# Reading a nanobody interface on a DUF4440 protein

Target, a DUF4440 domain-containing protein from Geobacteraceae: MKRAVFCLLILIIAGCGGSEADRQAVTAVAVKRQQALNSKDIALYISLLSGDYQDKGKNLAAKKAELEATFNAFDRLDYRFSDPRVDIKGDRATISGDYVLRVTTKGKDLSLEGKEHILLKKEHGGWKIIGGL

Starting nanobody (VHH): QVQLVESGGGLVQPGGSLRLSCAASRSISTDSILGWYRQAPGKERESVASHLSPGFTSYADSVKGRFTISRDNAKNTVYLQMNSLKPEDTAVYYCTTRSFFRSRYSWGQGTQVTVSS

Predicted starting complex, target first:
């Protein structure tokens, strides 16, 4: 019975080819980014970014430093990204959607709602974020 | 308690750029949401941009891709870079902060931005 895999269909890539495999791979980047934020996993988060990341005057090293500062500022992060839209053209993609970030410090909570528009490029190691962060 | 003073407004042609500044009277900690709001004549005040931390910002749909909020901790200053300005961006722009330990917003006096031919 393969229906037990339905709960993992967004993660099941086996046997899919062409643009569907790319769509699933790009979506997985967003899922892994959410996981990295919620677990404060610097290494996982940075692994999703291109070594050539450059956006608004900030490179990969700058984004890493920003992430470290954010993780140090808050006791907990609870990031939820919803309703992702994936648009793929050749070796480029975008992921758009809404997020809610809850942060906790000293027992107090604060939340921010926002929108993501994340730019990706297909590289030899897979789809990597090149901007939009 | 924190005093905020906006500056950098003015008259600009459509398609132009302005950078608004918001000077804070004391250090603004990383546990504060920083924001820009605007109010056009006859309209309600609306959120334009919010900044929780360098990697987490929020923008109104009408300004997304054109406006960028940022902060400079060394100068106790928050910025709003406004590019590709449109007549619909004409408003008084207000800077605000809200900390975890205070539920009230602190507001500046506002700076006028006018986008007109």
């Amino acid at each position: 019975m393969k229906r037990a895999v339905f709960c993992l269909l967004i993660l099941i890539i086996a046997g899919c080819g062409g643009s569907e495999a790319d769509r699933q791979a790009v979506t997985a980047v967003a899922v892994k980014r959410q996981q990295a934020l919620n677990s404060k996993d610097i290494a996982l988060y940075i692994s999703l970014l291109s070594g050539d990341y450059q956006d608004k005057g900030k490179n990969l090293a700058a984004k890493k430093a920003e992430l470290e500062a954010t993780f140090n500022a808050f006791d907990r992060l609870d990031y939820r990204f919803s309703d992702p839209r994936v648009d793929i053209k050749g070796d480029r993609a975008t992921i758009s959607g809404d997020y809610v970030l809850r942060v906790t410090t000293k027992g107090k909570d604060l939340s921010l709602e926002g929108k993501e528009h994340i730019l990706l490029k297909k590289e030899h190691g897979g789809w990597k974020i090149i901007g939009g962060l | 308690q924190v005093q905020l003073v906006e500056s950098g407004g003015g008259l600009v042609q459509p398609g132009g750029s302005l950078r608004l500044s918001c000077a804070a009277s004391r250090s603004i900690s990383t546990d504060s949401i920083l924001g820009w709001y605007r109010q056009a004549p006859g309209k309600e005040r609306e959120s334009v941009a919010s900044h929780l931390s360098p990697g987490f910002t929020s923008y109104a749909d009408s300004v997304k891709g054109r406006f960028t909020i940022s902060r400079d901790n060394a100068k106790n200053t928050v910025y709003l870079q406004m590019n590709s300005l449109k007549p619909e961006d004409t408003a008084v722009y207000y800077c605000t902060t809200r900390s975890f330990f205070r539920s009230r917003y602190s507001w500046g006096q506002g700076t006028q931005v006018t986008v007109s031919s």

The site combines helical target residues (L37, E66, T70), loop residue F74 and strands carrying Y79, Y99, L101, V103 and L110. Numbering runs sequentially along each chain, not by an antibody scheme.

All structures and binding outcomes here come from computation rather than experiment. Each design alters the template, meaning the best nanobody so far.

## Design 1

What does S50Y, in CDR2, do to binding?

Prediction: It is predicted to be very harmful. Binder S50 only grazes target L112, and with tyrosine there is no reliable binding pose. The ring may simply lack room. The starting nanobody remains the template.

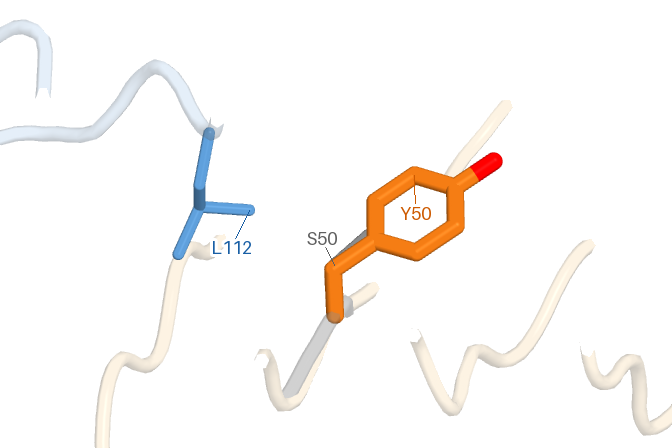
S50Y is overlaid on the template's pose beside target L112, with the old side chain gray, the new one orange and the target blue. Dashes in these pictures mark polar contacts in a single prediction; some don't hold up in repeat predictions, and the text doesn't count them.

## Design 2

How does the nanobody fare with G55V in CDR2?

Prediction: Predicted affinity is much higher, and this becomes the template. Glycine hardly reaches target E66, whereas valine rests against E66, L67 and T70, probably filling vacant space along the helix. Binder D31 and F56 also gain target F74 and L77, respectively, although binder T57 and S58 lose hydrogen bonds to target Y99 and E113.

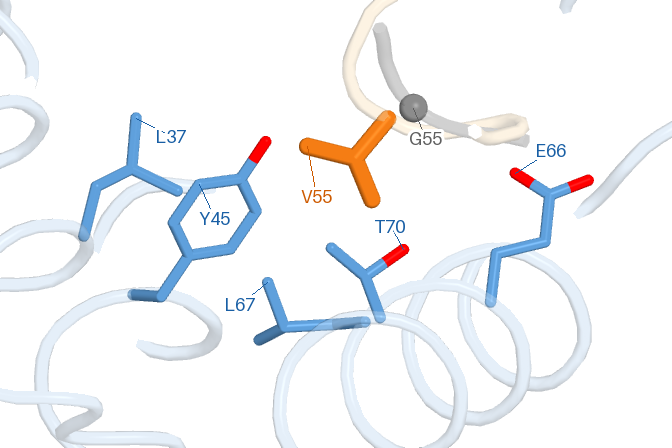
G55V is shown with target L37, Y45, E66, L67 and T70.

## Design 3

What follows from R98W in CDR3?

Prediction: Predicted binding is much weaker, so R98 stays. Arginine and tryptophan both lie against target L110, and binder D61 even gains a salt bridge to target K115. These contacts do not explain the drop.

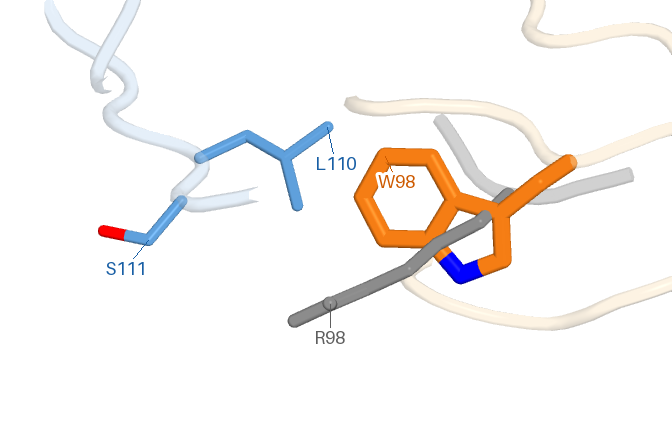
R98W is shown with target L110 and S111.

## Design 4

What is the effect of F56M in CDR2?

Prediction: This is expected to be a far weaker binder and is set aside. Binder F56 nestles among target L37, T70, L77, Y79, Y99 and L101, while the methionine version has no dependable pose. Methionine is also hydrophobic, so the pocket probably favors the shape of a flat, rigid ring.

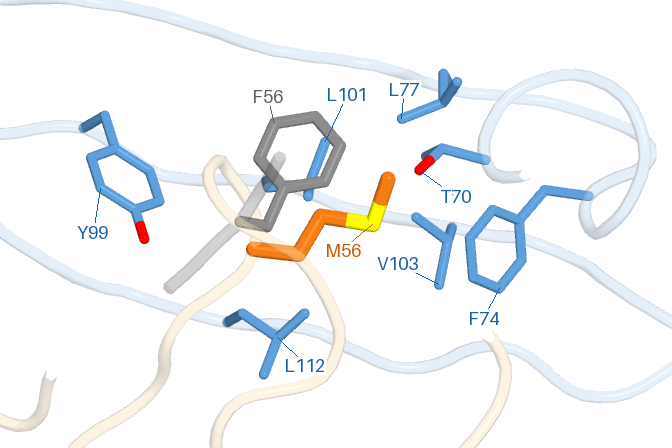
F56M is shown with target T70, F74, L77, Y99, L101, V103 and L112.

## Design 5

What happens with T57D/F100L, in CDR2 and CDR3?

Prediction: Predicted affinity falls sharply, and the template stands. Binder D57 makes a backbone hydrogen bond to target Y99, which threonine only brushes. L100 keeps target T105, K108 and L110 but gives up F74, V103 and D109, and binder R98 loses target L110. Either change could be responsible.

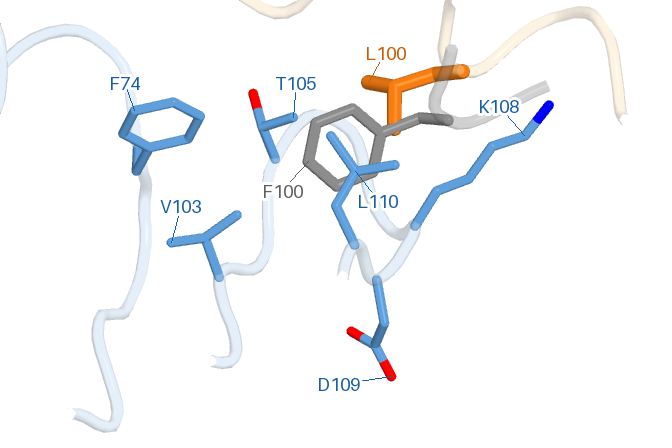
F100L is shown with target F74, V103, T105, K108, D109 and L110.

## Design 6

How does I33T/F56W, in CDR1 and CDR2, compare with the template?

Prediction: The pair is predicted to be very harmful and is dropped. No credible pose emerges. Threonine puts a polar group where binder I33 meets target L110, and tryptophan may overfill the pocket around F56, but their effects cannot be separated.

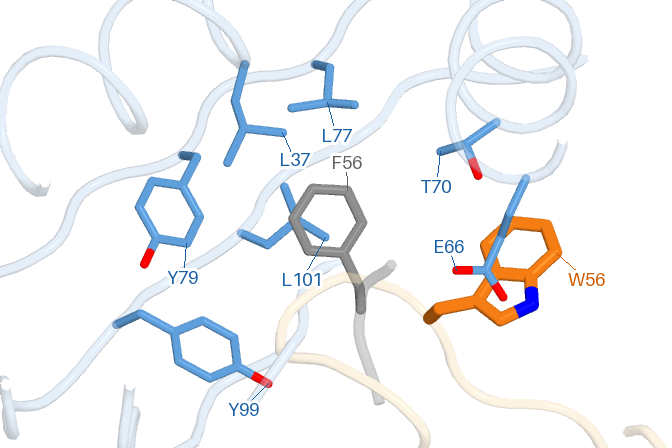
F56W is shown with target L37, E66, T70, L77, Y79, Y99 and L101.

## Design 7

What comes of V55E/F100S, in CDR2 and CDR3?

Prediction: Predicted binding is weaker, leaving the template unchanged. Binder E55 forms salt bridges with target R33 and K63 and a hydrogen bond with Y45, while keeping L67 and T70. S100, however, retains only target K108 from phenylalanine's broad patch. The new polar contacts may not repay the lost hydrophobic packing.

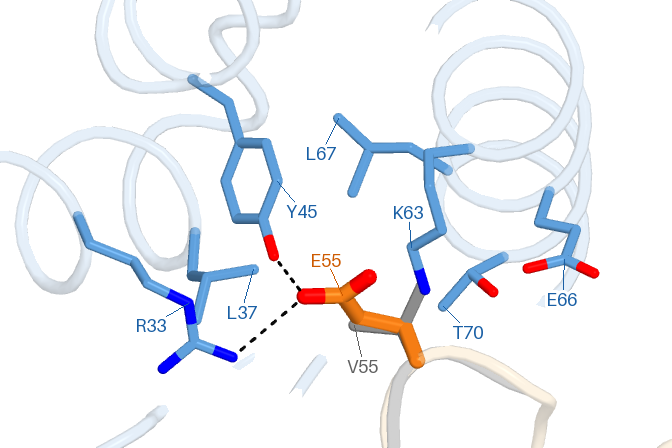
V55E is shown with target R33, Y45, K63, E66, L67 and T70.

## Design 8

Where does S53T/F100I, in CDR2 and CDR3, leave binding?

Prediction: This is expected to be a stronger binder and becomes the template. Binder T53 keeps serine's hydrogen bond to target T70 and, with an extra methyl group, also reaches F74. I100 covers less than phenylalanine but holds target K108, D109 and L110. Binder D31 and F101 pick up target K106, D31 through a salt bridge. Neither change can be credited alone.

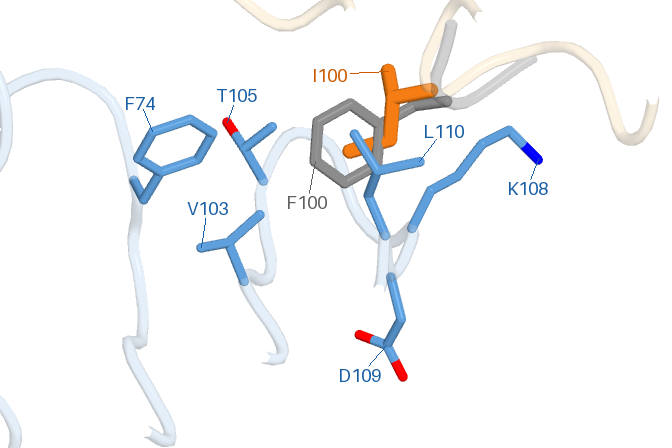
F100I is shown with target F74, V103, T105, K108, D109 and L110.

## Design 9

What is the result of D31V/S50T/S58Y/S99K, spread across all three CDRs?

Prediction: Predicted affinity is far lower, and none of these changes is kept. The complex has no reliable pose. Valine cannot make binder D31's salt bridge to target K106, and tyrosine may disrupt S58's hydrogen bond to the target K115 backbone. The serines at binder 50 and 99, both marginal contacts, also grow, so the cause is unresolved.

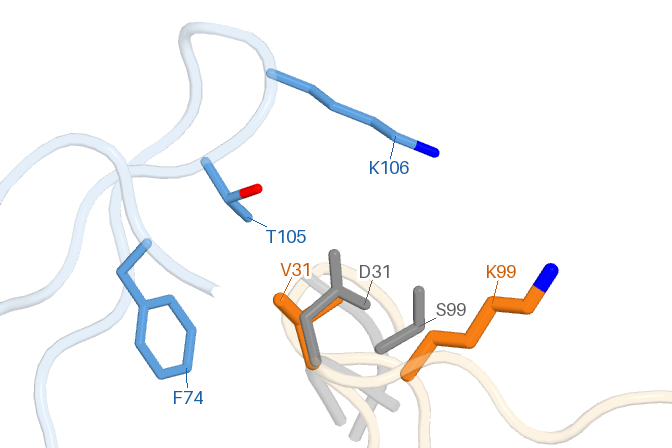
D31V and S99K are shown with target F74, T105 and K106.

## Design 10

What about S50L/L52Y/T57D in CDR2, together with F101N in CDR3?

Prediction: The set is predicted to be very harmful, so the template holds. No convincing pose is found. Binder L52 sits among target F74, V103 and L112, where tyrosine could be too bulky. A larger residue 50 and D57 also appear in earlier weakened designs, and asparagine replaces the ring lying against target K106 and K108.

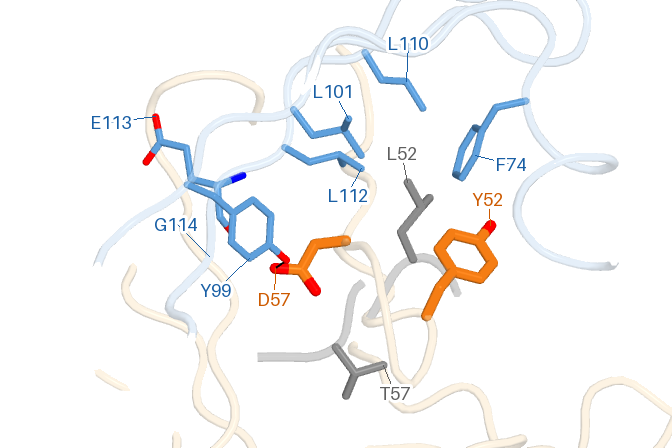
L52Y and T57D are shown with target F74, Y99, L101, L110, L112, E113 and G114.

## Design 11

How does binding respond to I33V/Y59H/S99A/I100S, involving every CDR?

Prediction: Predicted binding is weaker, and the changes are discarded. Binder V33 keeps target L110 and adds L112, H59 remains peripheral, and A99 has no lasting contact. S100 merely skims target D109 and L110, and binder R98 loses L110 too. Thinner cover over that leucine is a plausible cause, though unproven.

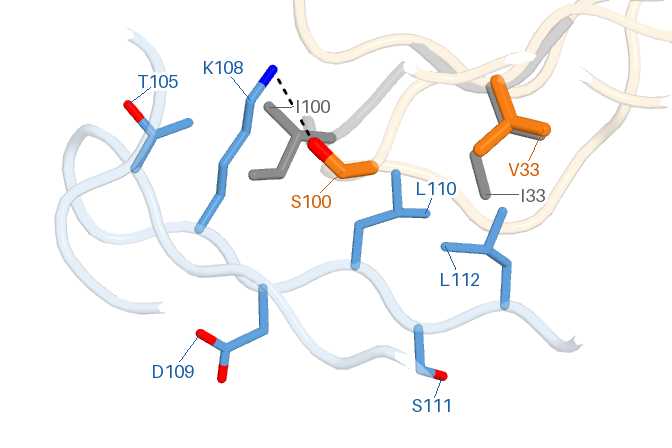
I100S and I33V are shown with target T105, K108, D109, L110, S111 and L112.

## Design 12

What does L52V/V55L/S58W in CDR2 do alongside I100T in CDR3?

Prediction: This is expected to be a much weaker binder and is not carried forward. It has no trustworthy pose. Binder V52 may fall short of target F74 and V103, L55 and W58 may crowd the helix and strand, and T100 brings polarity near target L110. Any could contribute.

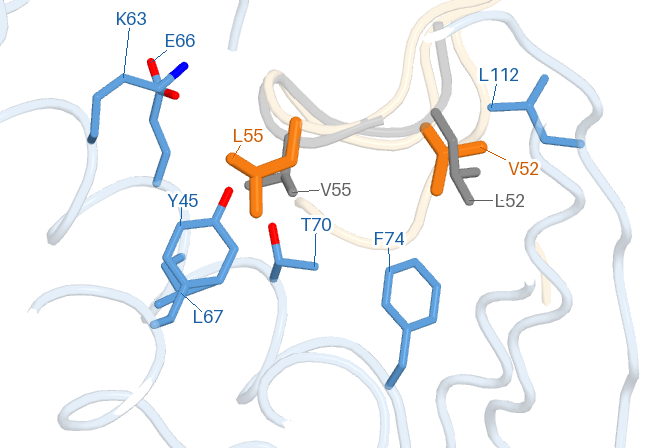
V55L and L52V are shown with target Y45, K63, E66, L67, T70, F74 and L112.

## Design 13

What is the outcome of D31N/V55A/S58N/F101G, across the three CDRs?

Prediction: Predicted affinity is higher, making this the template. Binder N58 hydrogen-bonds to and lies against target Y99, replacing serine's contacts with G114 and K115. G101 trades side-chain packing for a backbone-to-backbone hydrogen bond with target D109. N31 keeps only target F74, and A55 only E66. The new bonds may outweigh those losses, but no change is tested alone.

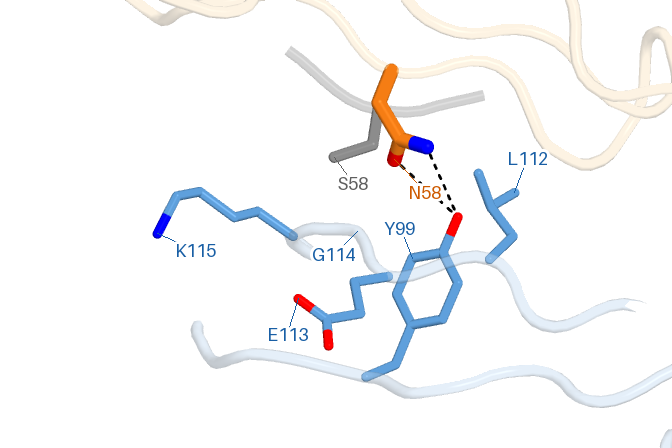
S58N is shown with target Y99, L112, E113, G114 and K115.

## Design 14

How does I33E/I100V, in CDR1 and CDR3, turn out?

Prediction: The pair is predicted to be harmful, and the template is retained. Binder E33 still touches target L110 but loses L112, while V100 keeps isoleucine's partners and adds target T105. Binder A55 also loses target E66. Placing a charge beside leucines is the likelier cost, though that is an inference.

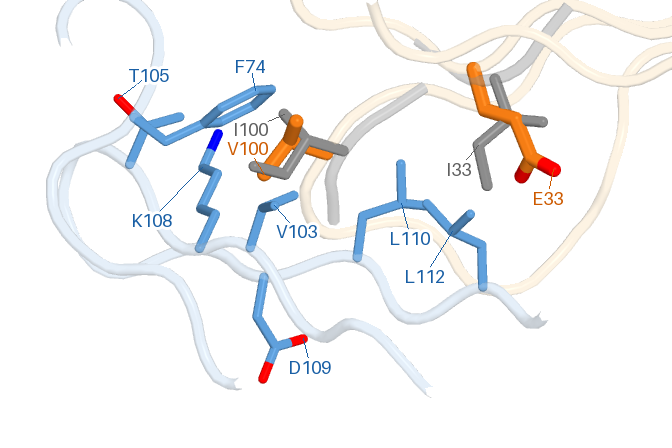
I100V and I33E are shown with target F74, V103, T105, K108, D109, L110 and L112.

## Design 15

What happens with F56E/N58G in CDR2 plus I100G/G101V in CDR3?

Prediction: Predicted binding is far weaker, and the template stays. No dependable pose remains. Glutamate puts a charge where binder F56 fills a largely hydrophobic pocket, the glycines remove side chains facing target Y99 and L110, and valine may hinder the backbone bond to target D109. The blame cannot be apportioned.

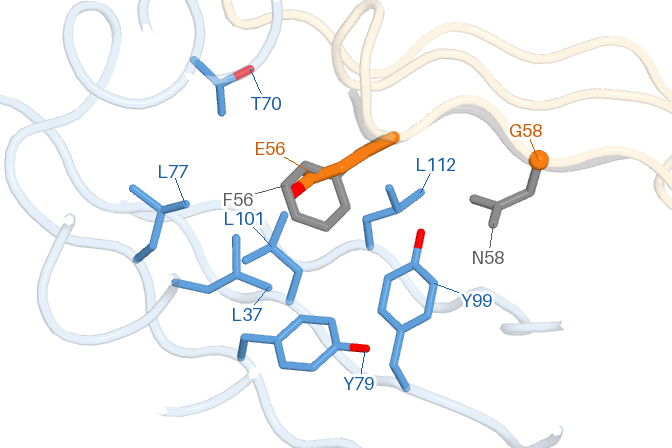
F56E and N58G are overlaid on the template's pose with target L37, T70, L77, Y79, Y99, L101 and L112.

## What this target wants from a binder

Design 13 is the best overall, with a confidently modelled interface and much stronger predicted binding than the start. It carries D31N/S53T/G55A/S58N/F100I/F101G.

Final nanobody: QVQLVESGGGLVQPGGSLRLSCAASRSISTNSILGWYRQAPGKERESVASHLTPAFTNYADSVKGRFTISRDNAKNTVYLQMNSLKPEDTAVYYCTTRSIGRSRYSWGQGTQVTVSS

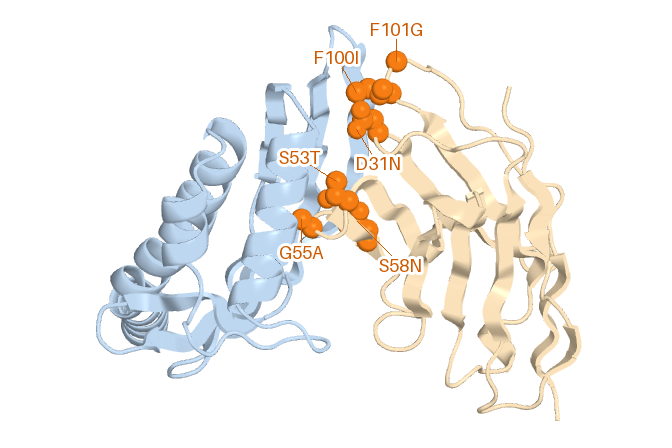
The final complex shows the target in pale blue, the binder in pale orange and side chains that differ from the start as orange spheres.

The predictions favor phenylalanine at binder 56, in the pocket of target L37, T70, Y79, Y99 and L101. Along the helix, they favor a small hydrophobic residue at binder 55 and a hydroxyl at 53 for target T70. Binder L52 covers target F74 and V103, while I33, R98 and I100 gather around target L110. Binder N58 and G101 add hydrogen bonds to target Y99 and D109, although their individual value is uncertain.

The clearest changes to avoid are S50Y, R98W and F56M, each predicted to be very harmful alone. Evidence from combined changes also argues, less firmly, against other replacements of binder F56, D57, bulky aromatics at 58, and polar side chains at 33 or 100.